# Mutations in a nanobody designed against a HicB-family antitoxin

The binder covers a surface of the HicB-family antitoxin where β-strands and their flanking loops lie beside a helical face, presenting both acidic and nonpolar side chains. All structures and outcomes here come from computation, and no affinity has been measured.

Target sequence: MQRIFYPCEISQDEEGYQVQFTDFPEGFTDGDSLEEAITNARDLLGALLFSYLKHGKDLPSATVPEDSSKNVYFIEAWPDLIRDKVSNQAVKKTLTIPKWLNDIAEERNVNFSAVLQRGIKEYCGL

Starting nanobody (VHH): EVQLVESGGGLVQAGGSLRLSCVASGIIFSNNPMAWYRQPPGNERDWVATIGRKHTGYADSVKGRFTVSRDNAKNTLYLQMNSLEPEDTATYYCWDLWNNIWGQGTLVTVSS

Predicted starting complex, target first:
Amino acid sequence: MQRIFYPCEISQDEEGYQVQFTDFPEGFTDGDSLEEAITNARDLLGALLFSYLKHGKDLPSATVPEDSSKNVYFIEAWPDLIRDKVSNQAVKKTLTIPKWLNDIAEERNVNFSAVLQRGIKEYCGL
Amino acid sequence: EVQLVESGGGLVQAGGSLRLSCVASGIIFSNNPMAWYRQPPGNERDWVATIGRKHTGYADSVKGRFTVSRDNAKNTLYLQMNSLEPEDTATYYCWDLWNNIWGQGTLVTVSS
């Protein structure tokens, strides 16, 4: 499984941190802190790659920024994983949980599939 | 359950102005990254503008002419379009990046 790094410029001003991906004109986001900006950049890159692949567009090549004075960060992506997500259909999983927890969840109208997906993403750092 | 509804499109003469709205329901709108895209007739959707927490970004083709903004109290995203050109003719869509939800679109036609 091959990973790729896309460069982005992260610059600070009095309002926080701006992010601009070199290879994606639409690859703009921001954050209140450097850590938040990097997290948002990672999420944005994932969403952009998903959109490109879903619509059959070629991914742009990663460019090395020429200007060494700029604050460049490299954001990791896994295109093959994203291709799998684009083509992936829902998979049934048969699971068991304690009755007391199930009864609370049903009373609260919990969407088991949504909660499970969120939990898996959090656990895997996605 | 979460919905985005665009409005404000219409027919306008070149050089004119138009303000689009995108109202969100079923979500907490505050600080979600939001974007405007447009789909010219017979073409794919193109990015127009993005508003993050504090910053905005624009496609080169609209920079200086379009302004994206939002009113969190009204759960509304705006796109102010000035100095419109026939090339701006498109269906305009708003997109909520975090929820990955698109609106239905509002048509803008700029006549020469």

Numbering is sequential along each chain and follows no antibody scheme. Each round mutates the binder and is compared with the parent, the best design so far.

Initially, CDR2 makes most of the contacts. Binder Thr50 rests against target Phe28, binder Arg53 forms salt bridges with target Asp32 and Glu36, and binder residues 53 to 55 make backbone hydrogen bonds with target Asp30. In the framework, Trp47 meets target Pro25 and Glu26, while CDR3 Leu97 touches target Leu44.

## Round 1: p.Thr56Ser

With p.Thr56Ser in CDR2, predicted affinity is essentially unchanged. Threonine and serine both only graze target Phe28, so the deleted methyl group probably contributes little. The starting design remains the parent.

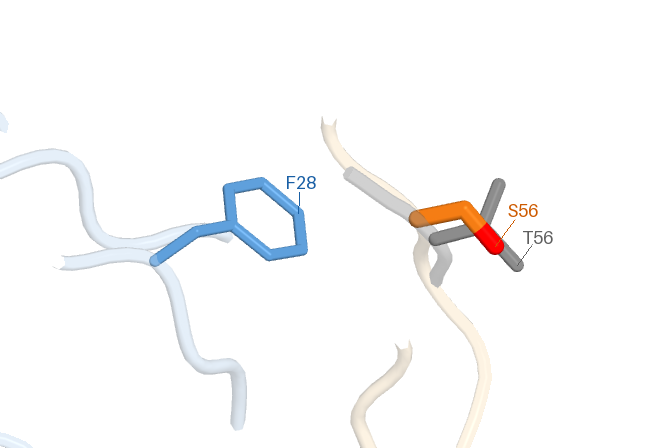
p.Thr56Ser beside target Phe28, with the old side chain in gray, the new one in orange and target residues in blue. Dashes in these pictures mark polar contacts in a single prediction; only those that persist from model to model count as bonds in the text.

## Round 2: p.Pro33Val + p.Gly52Ala

The pair p.Pro33Val + p.Gly52Ala gives higher predicted affinity. In CDR1, Pro33 has no stable contact, whereas valine brushes target Phe28 and Thr29. In CDR2, Gly52 only skims target Asp30, while alanine sits against both Thr29 and Asp30. Binder Leu97 also reaches target Ala47. The small nonpolar groups may fill gaps over the strand, though their contributions cannot be separated. Both are carried forward.

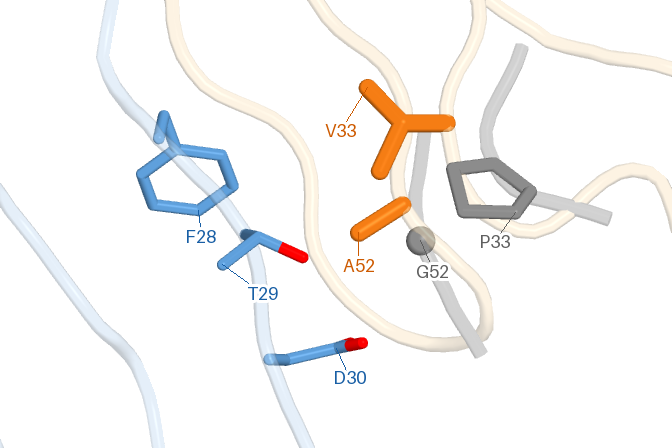
p.Pro33Val + p.Gly52Ala with target Phe28, Thr29 and Asp30.

## Round 3: p.Trp98Met

After p.Trp98Met in CDR3, predicted affinity is higher. Tryptophan makes no lasting contact, but methionine lies against Asp43, Leu44 and Ala47 of a target helix, perhaps because a flexible chain fits where a rigid ring cannot. Binder Leu97 gives up Ala47, binder Trp95 gains target Ser51, and binder Thr50 now hydrogen-bonds to the backbone of target Glu26. Met98 joins the parent.

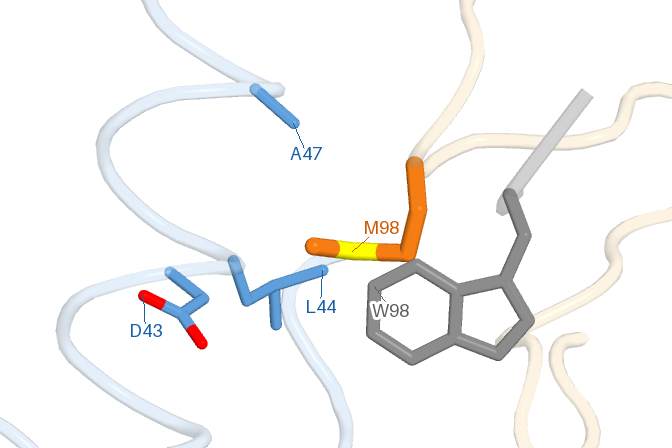
p.Trp98Met with target Asp43, Leu44 and Ala47.

## Round 4: p.Thr50Leu

The CDR2 mutation p.Thr50Leu leaves predicted affinity much lower. Leucine still touches target Phe28 but has no hydroxyl for the hydrogen bond to the Glu26 backbone. Binder Met98 also loses target Leu44 and Ala47, suggesting that the bulkier residue disturbs the fit beyond its own site. Thr50 is retained.

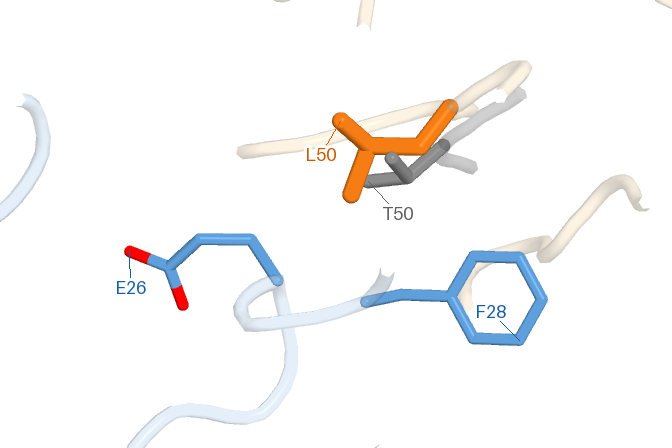
p.Thr50Leu with target Glu26 and Phe28.

## Round 5: p.His55Leu + p.Asn100His

Predicted affinity is far lower with p.His55Leu + p.Asn100His. In CDR2, histidine hydrogen-bonds to target Asp13 and Asp30 and nestles among Glu15, Gly16, Gln18 and Phe28; leucine keeps only Phe28. In CDR3, Asn100 touches target Phe50, and its replacement adds Ala47. The lost polar network is the likelier cause, but this pair alone cannot establish that. Neither mutation is kept.

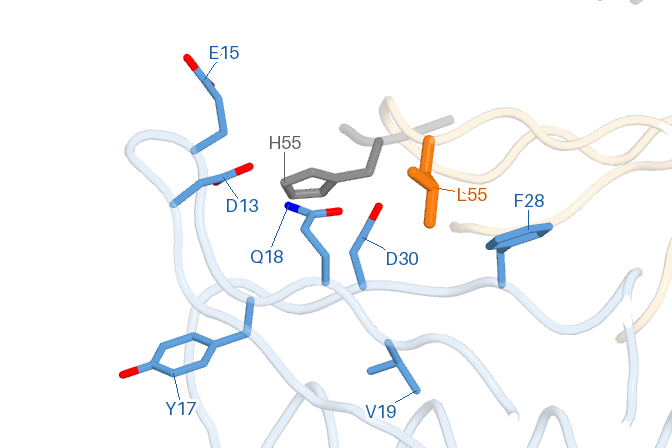
p.His55Leu with target Asp13, Glu15, Gln18, Phe28 and Asp30.

## Round 6: p.Ala52Leu + p.Lys54Gln

Combining p.Ala52Leu + p.Lys54Gln in CDR2 makes predicted affinity much lower. In the parent, Ala52 fits against target Thr29 and Asp30, while binder Lys54 touches target Glu15 and forms a salt bridge with Asp32. The mutant cannot be placed reliably on the target, so its contacts are unknown. Added bulk, lost charge or both could be responsible, and the parent stands.

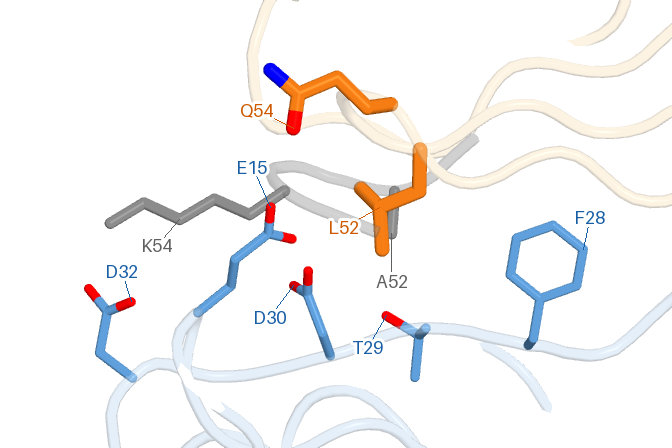
p.Ala52Leu + p.Lys54Gln with target Glu15, Thr29, Asp30 and Asp32.

## Round 7: p.Thr50Ile + p.Ala52Ser

For p.Thr50Ile + p.Ala52Ser, predicted affinity is sharply lower. Isoleucine touches target Glu26 and Phe28 but, like leucine, cannot supply threonine's hydrogen bond. Serine keeps target Thr29 and hydrogen-bonds to Asp30, while binder Arg53 loses its backbone bond to that residue. Binder His55 also slips from target Glu15 and Gly16. Either mutation might unsettle CDR2, and both are discarded.

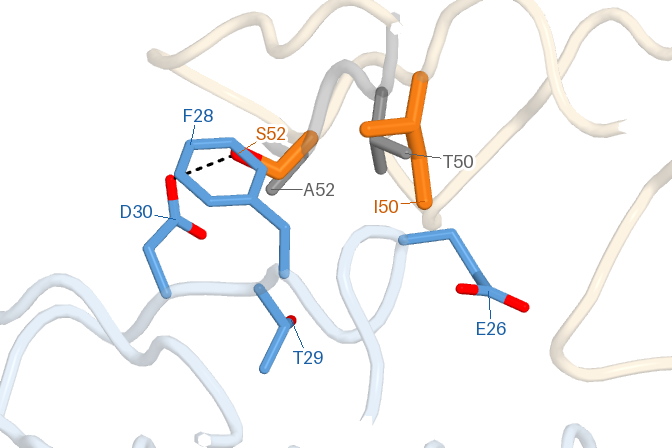
p.Thr50Ile + p.Ala52Ser with target Glu26, Phe28, Thr29 and Asp30.

## Round 8: p.Ala52Leu

On its own, p.Ala52Leu yields far lower predicted affinity. Leucine adds target Phe28 to alanine's contacts with Thr29 and Asp30. However, binder Arg53 and Lys54 lose their backbone hydrogen bonds to Asp30, and binder Thr50 loses its bond to target Glu26. The larger side chain probably props the loop away from the strand. It could account for the drop in round 6 without any effect of Gln54. Ala52 stays.

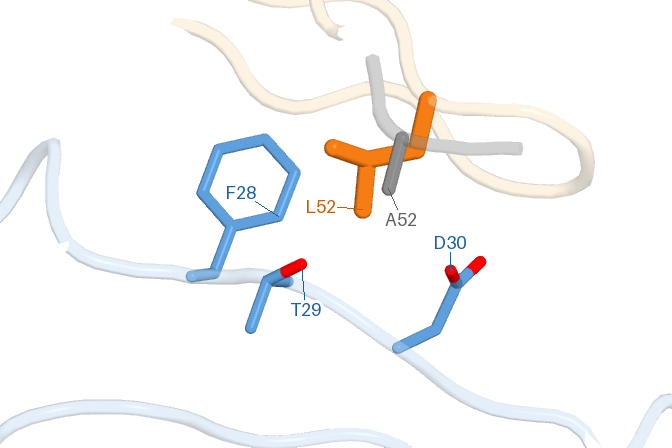
p.Ala52Leu with target Phe28, Thr29 and Asp30.

## Round 9: p.His55Leu

Predicted affinity is much lower when p.His55Leu is made alone. Leucine again touches only target Phe28, giving up the hydrogen bonds to Asp13 and Asp30. The neighboring salt bridges rearrange: binder Arg53 trades target Glu36 for Asp30, and binder Lys54 trades target Asp32 for Glu15. These new pairings apparently cannot replace a polar ring seated between two carboxylates. The parent keeps its histidine.

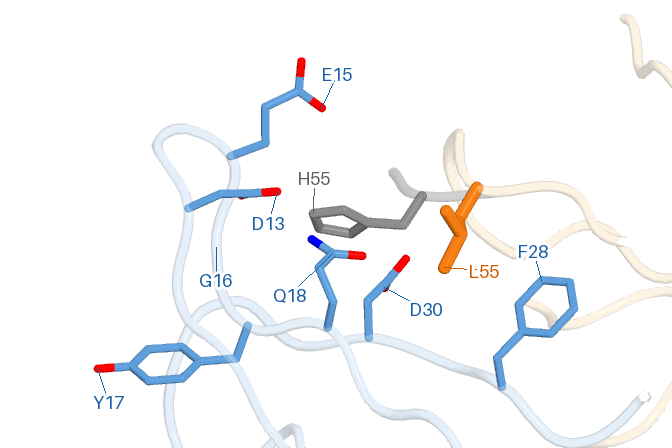
p.His55Leu with target Asp13, Glu15, Gly16, Gln18, Phe28 and Asp30.

## Round 10: p.His55Arg + p.Met98Leu

The combination p.His55Arg + p.Met98Leu has markedly lower predicted affinity. Although arginine might seem suited to an acidic site, it hydrogen-bonds to target Gln20 and touches Phe28, leaving Asp13 and Asp30 behind. Leu98 only grazes target Asp43, where methionine also covers Leu44 and Ala47. With both sites disrupted, neither mutation can be singled out, and the parent is unchanged.

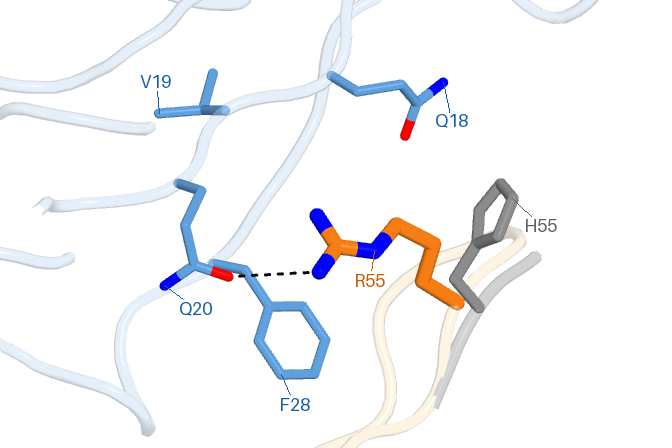
p.His55Arg with target Gln18, Val19, Gln20 and Phe28, the old binder laid onto the new pose.

## Round 11: p.Thr50Tyr + p.Arg53Tyr

Introducing p.Thr50Tyr + p.Arg53Tyr gives far lower predicted affinity. The pair replaces the threonine bonded to the target Glu26 backbone and the arginine paired with target Asp32 and Glu36. No trustworthy arrangement of the complex emerges. Crowding at position 50 would fit the earlier rounds, but it remains a conjecture. Neither tyrosine is adopted.

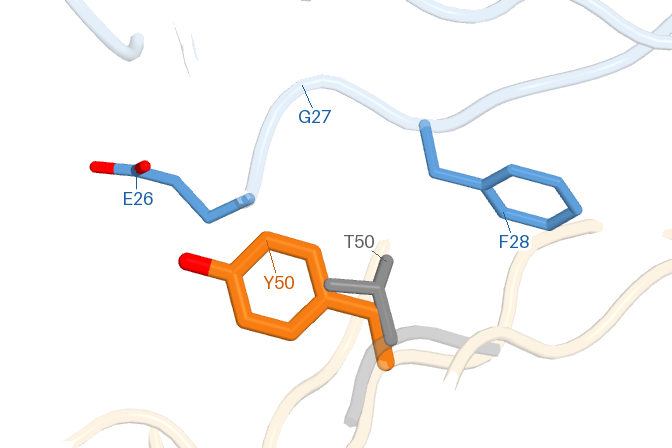
p.Thr50Tyr with target Glu26, Gly27 and Phe28.

## Round 12: p.Asn100Asp

Predicted affinity is higher with p.Asn100Asp in CDR3. Asparagine merely rests against target Phe50. Aspartate, similar in size but negatively charged, hydrogen-bonds to target Ser51 and His55 and forms a salt bridge with target Lys54. Binder Val33 also gains target Leu44. The carboxylate appears to complement this polar, basic end of the helix, and the mutant becomes the parent.

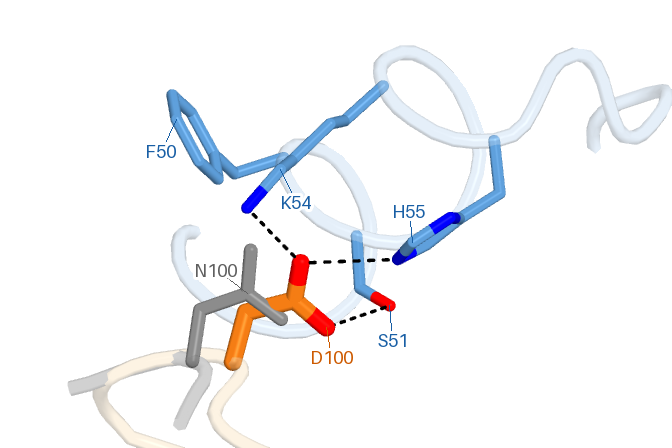
p.Asn100Asp with target Phe50, Ser51, Lys54 and His55.

## Round 13: p.Asp100Leu

With p.Asp100Leu, predicted affinity is much lower. Leucine lies against target Phe50 and forfeits the bonds to target Ser51, Lys54 and His55. The hydrogen bond from binder Thr50 to target Glu26 disappears too. Nonpolar contact seems a poor substitute for charge pairing here, so Asp100 remains.

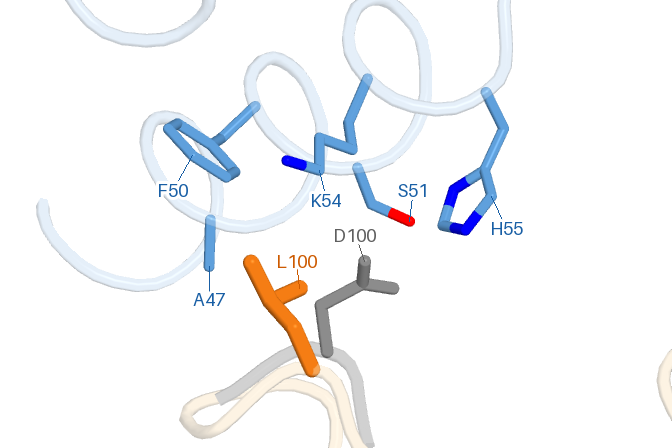
p.Asp100Leu with target Ala47, Phe50, Ser51, Lys54 and His55.

## Round 14: p.Arg53Ala + p.Thr56Ser

The pair p.Arg53Ala + p.Thr56Ser leaves predicted affinity about level. Alanine loses arginine's salt bridge to target Asp32 but preserves the backbone hydrogen bond to Asp30. Serine, like threonine, only brushes target Phe28. The main chain at position 53 therefore seems to matter more than its charge. The parent is not replaced.

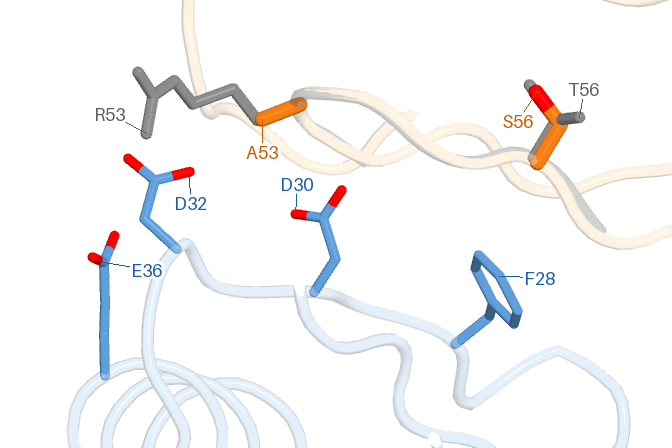
p.Arg53Ala + p.Thr56Ser with target Phe28, Asp30, Asp32 and Glu36.

## Round 15: p.Thr56Ser + p.Gly57Pro

Predicted affinity hardly moves with p.Thr56Ser + p.Gly57Pro in CDR2. Position 56 remains marginal, while proline makes fuller contact with target Phe28 than glycine does. Binder His55 loses target Gly16, and binder Trp95 loses target Ser51. Proline's backbone constraint may offset the added packing. Neither mutation is carried forward.

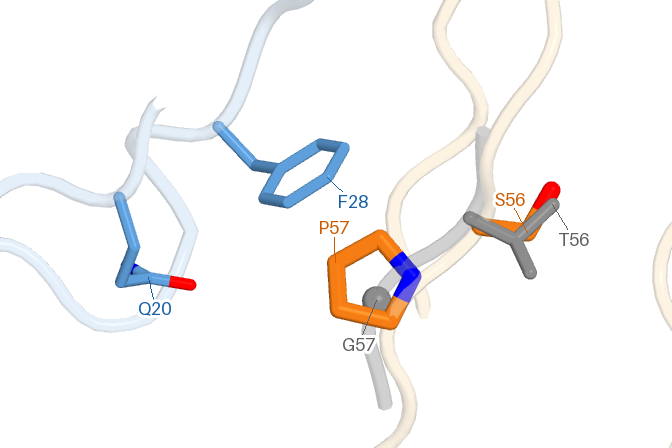
p.Thr56Ser + p.Gly57Pro with target Gln20 and Phe28.

## Round 16: p.Gly57Ala

For p.Gly57Ala, predicted affinity is higher. The new methyl group settles against target Phe28, which glycine only skims. Binder Trp95 again loses target Ser51, but binder His55 keeps its contacts. Alanine plausibly adds packing without the constraint of proline's ring, and it is kept.

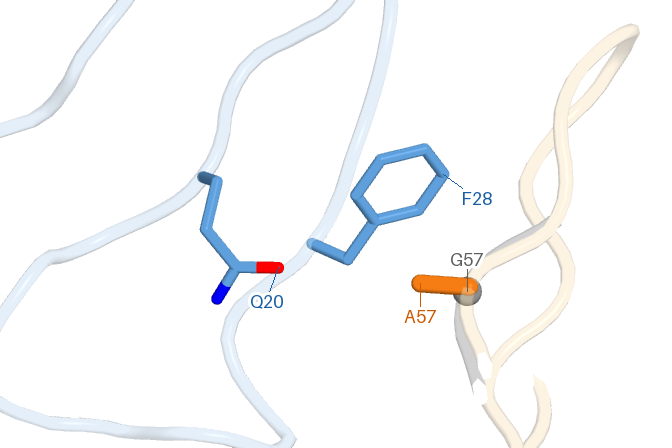
p.Gly57Ala with target Gln20 and Phe28.

## The resulting design

The best design overall is that of round 16, carrying p.Pro33Val + p.Gly52Ala + p.Gly57Ala + p.Trp98Met + p.Asn100Asp. Its predicted affinity is far higher than that of the starting nanobody. In the confidently modelled interface, binder Leu97 also reaches target Leu48, and framework Glu1 forms a salt bridge with target Lys92.

Final sequence: EVQLVESGGGLVQAGGSLRLSCVASGIIFSNNVMAWYRQPPGNERDWVATIARKHTAYADSVKGRFTVSRDNAKNTLYLQMNSLEPEDTATYYCWDLMNDIWGQGTLVTVSS

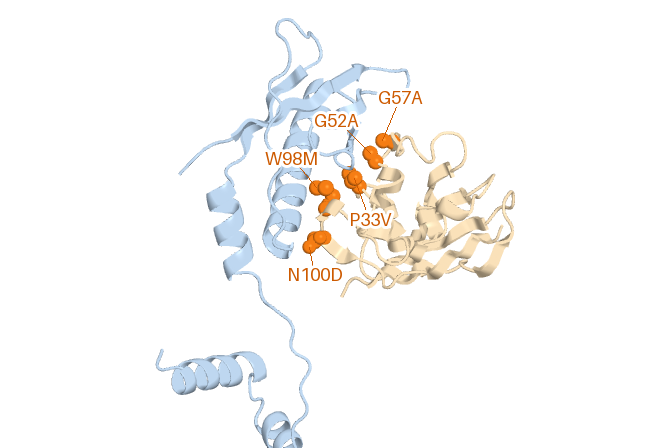
The whole final complex, with the target in pale blue, the binder in pale orange and side chains that differ from the start as orange spheres.

## What this target wants from a binder

The predictions favor a CDR2 that lies close against the target strand from Phe28 to Asp30, with its backbone hydrogen bonds intact. On the binder, this means threonine at 50 to bond with the target Glu26 backbone, alanines at 52 and 57 for compact packing, and histidine at 55 to bridge target Asp13 and Asp30. Binder position 56 tolerates serine, and the Arg53 side chain appears dispensable.

On the helical face, the predictions favor flexible, nonpolar methionine at binder position 98, supported by Val33 and Leu97 around target Leu44. At binder position 100 they favor aspartate, facing target Ser51, Lys54 and His55.

The clearest thing to avoid is leucine at binder positions 50, 52, 55 or 100, each of which alone makes predicted affinity much lower. In these models, added nonpolar bulk is unfavorable wherever it costs the hydrogen bonds and charge pairs that seat the loops.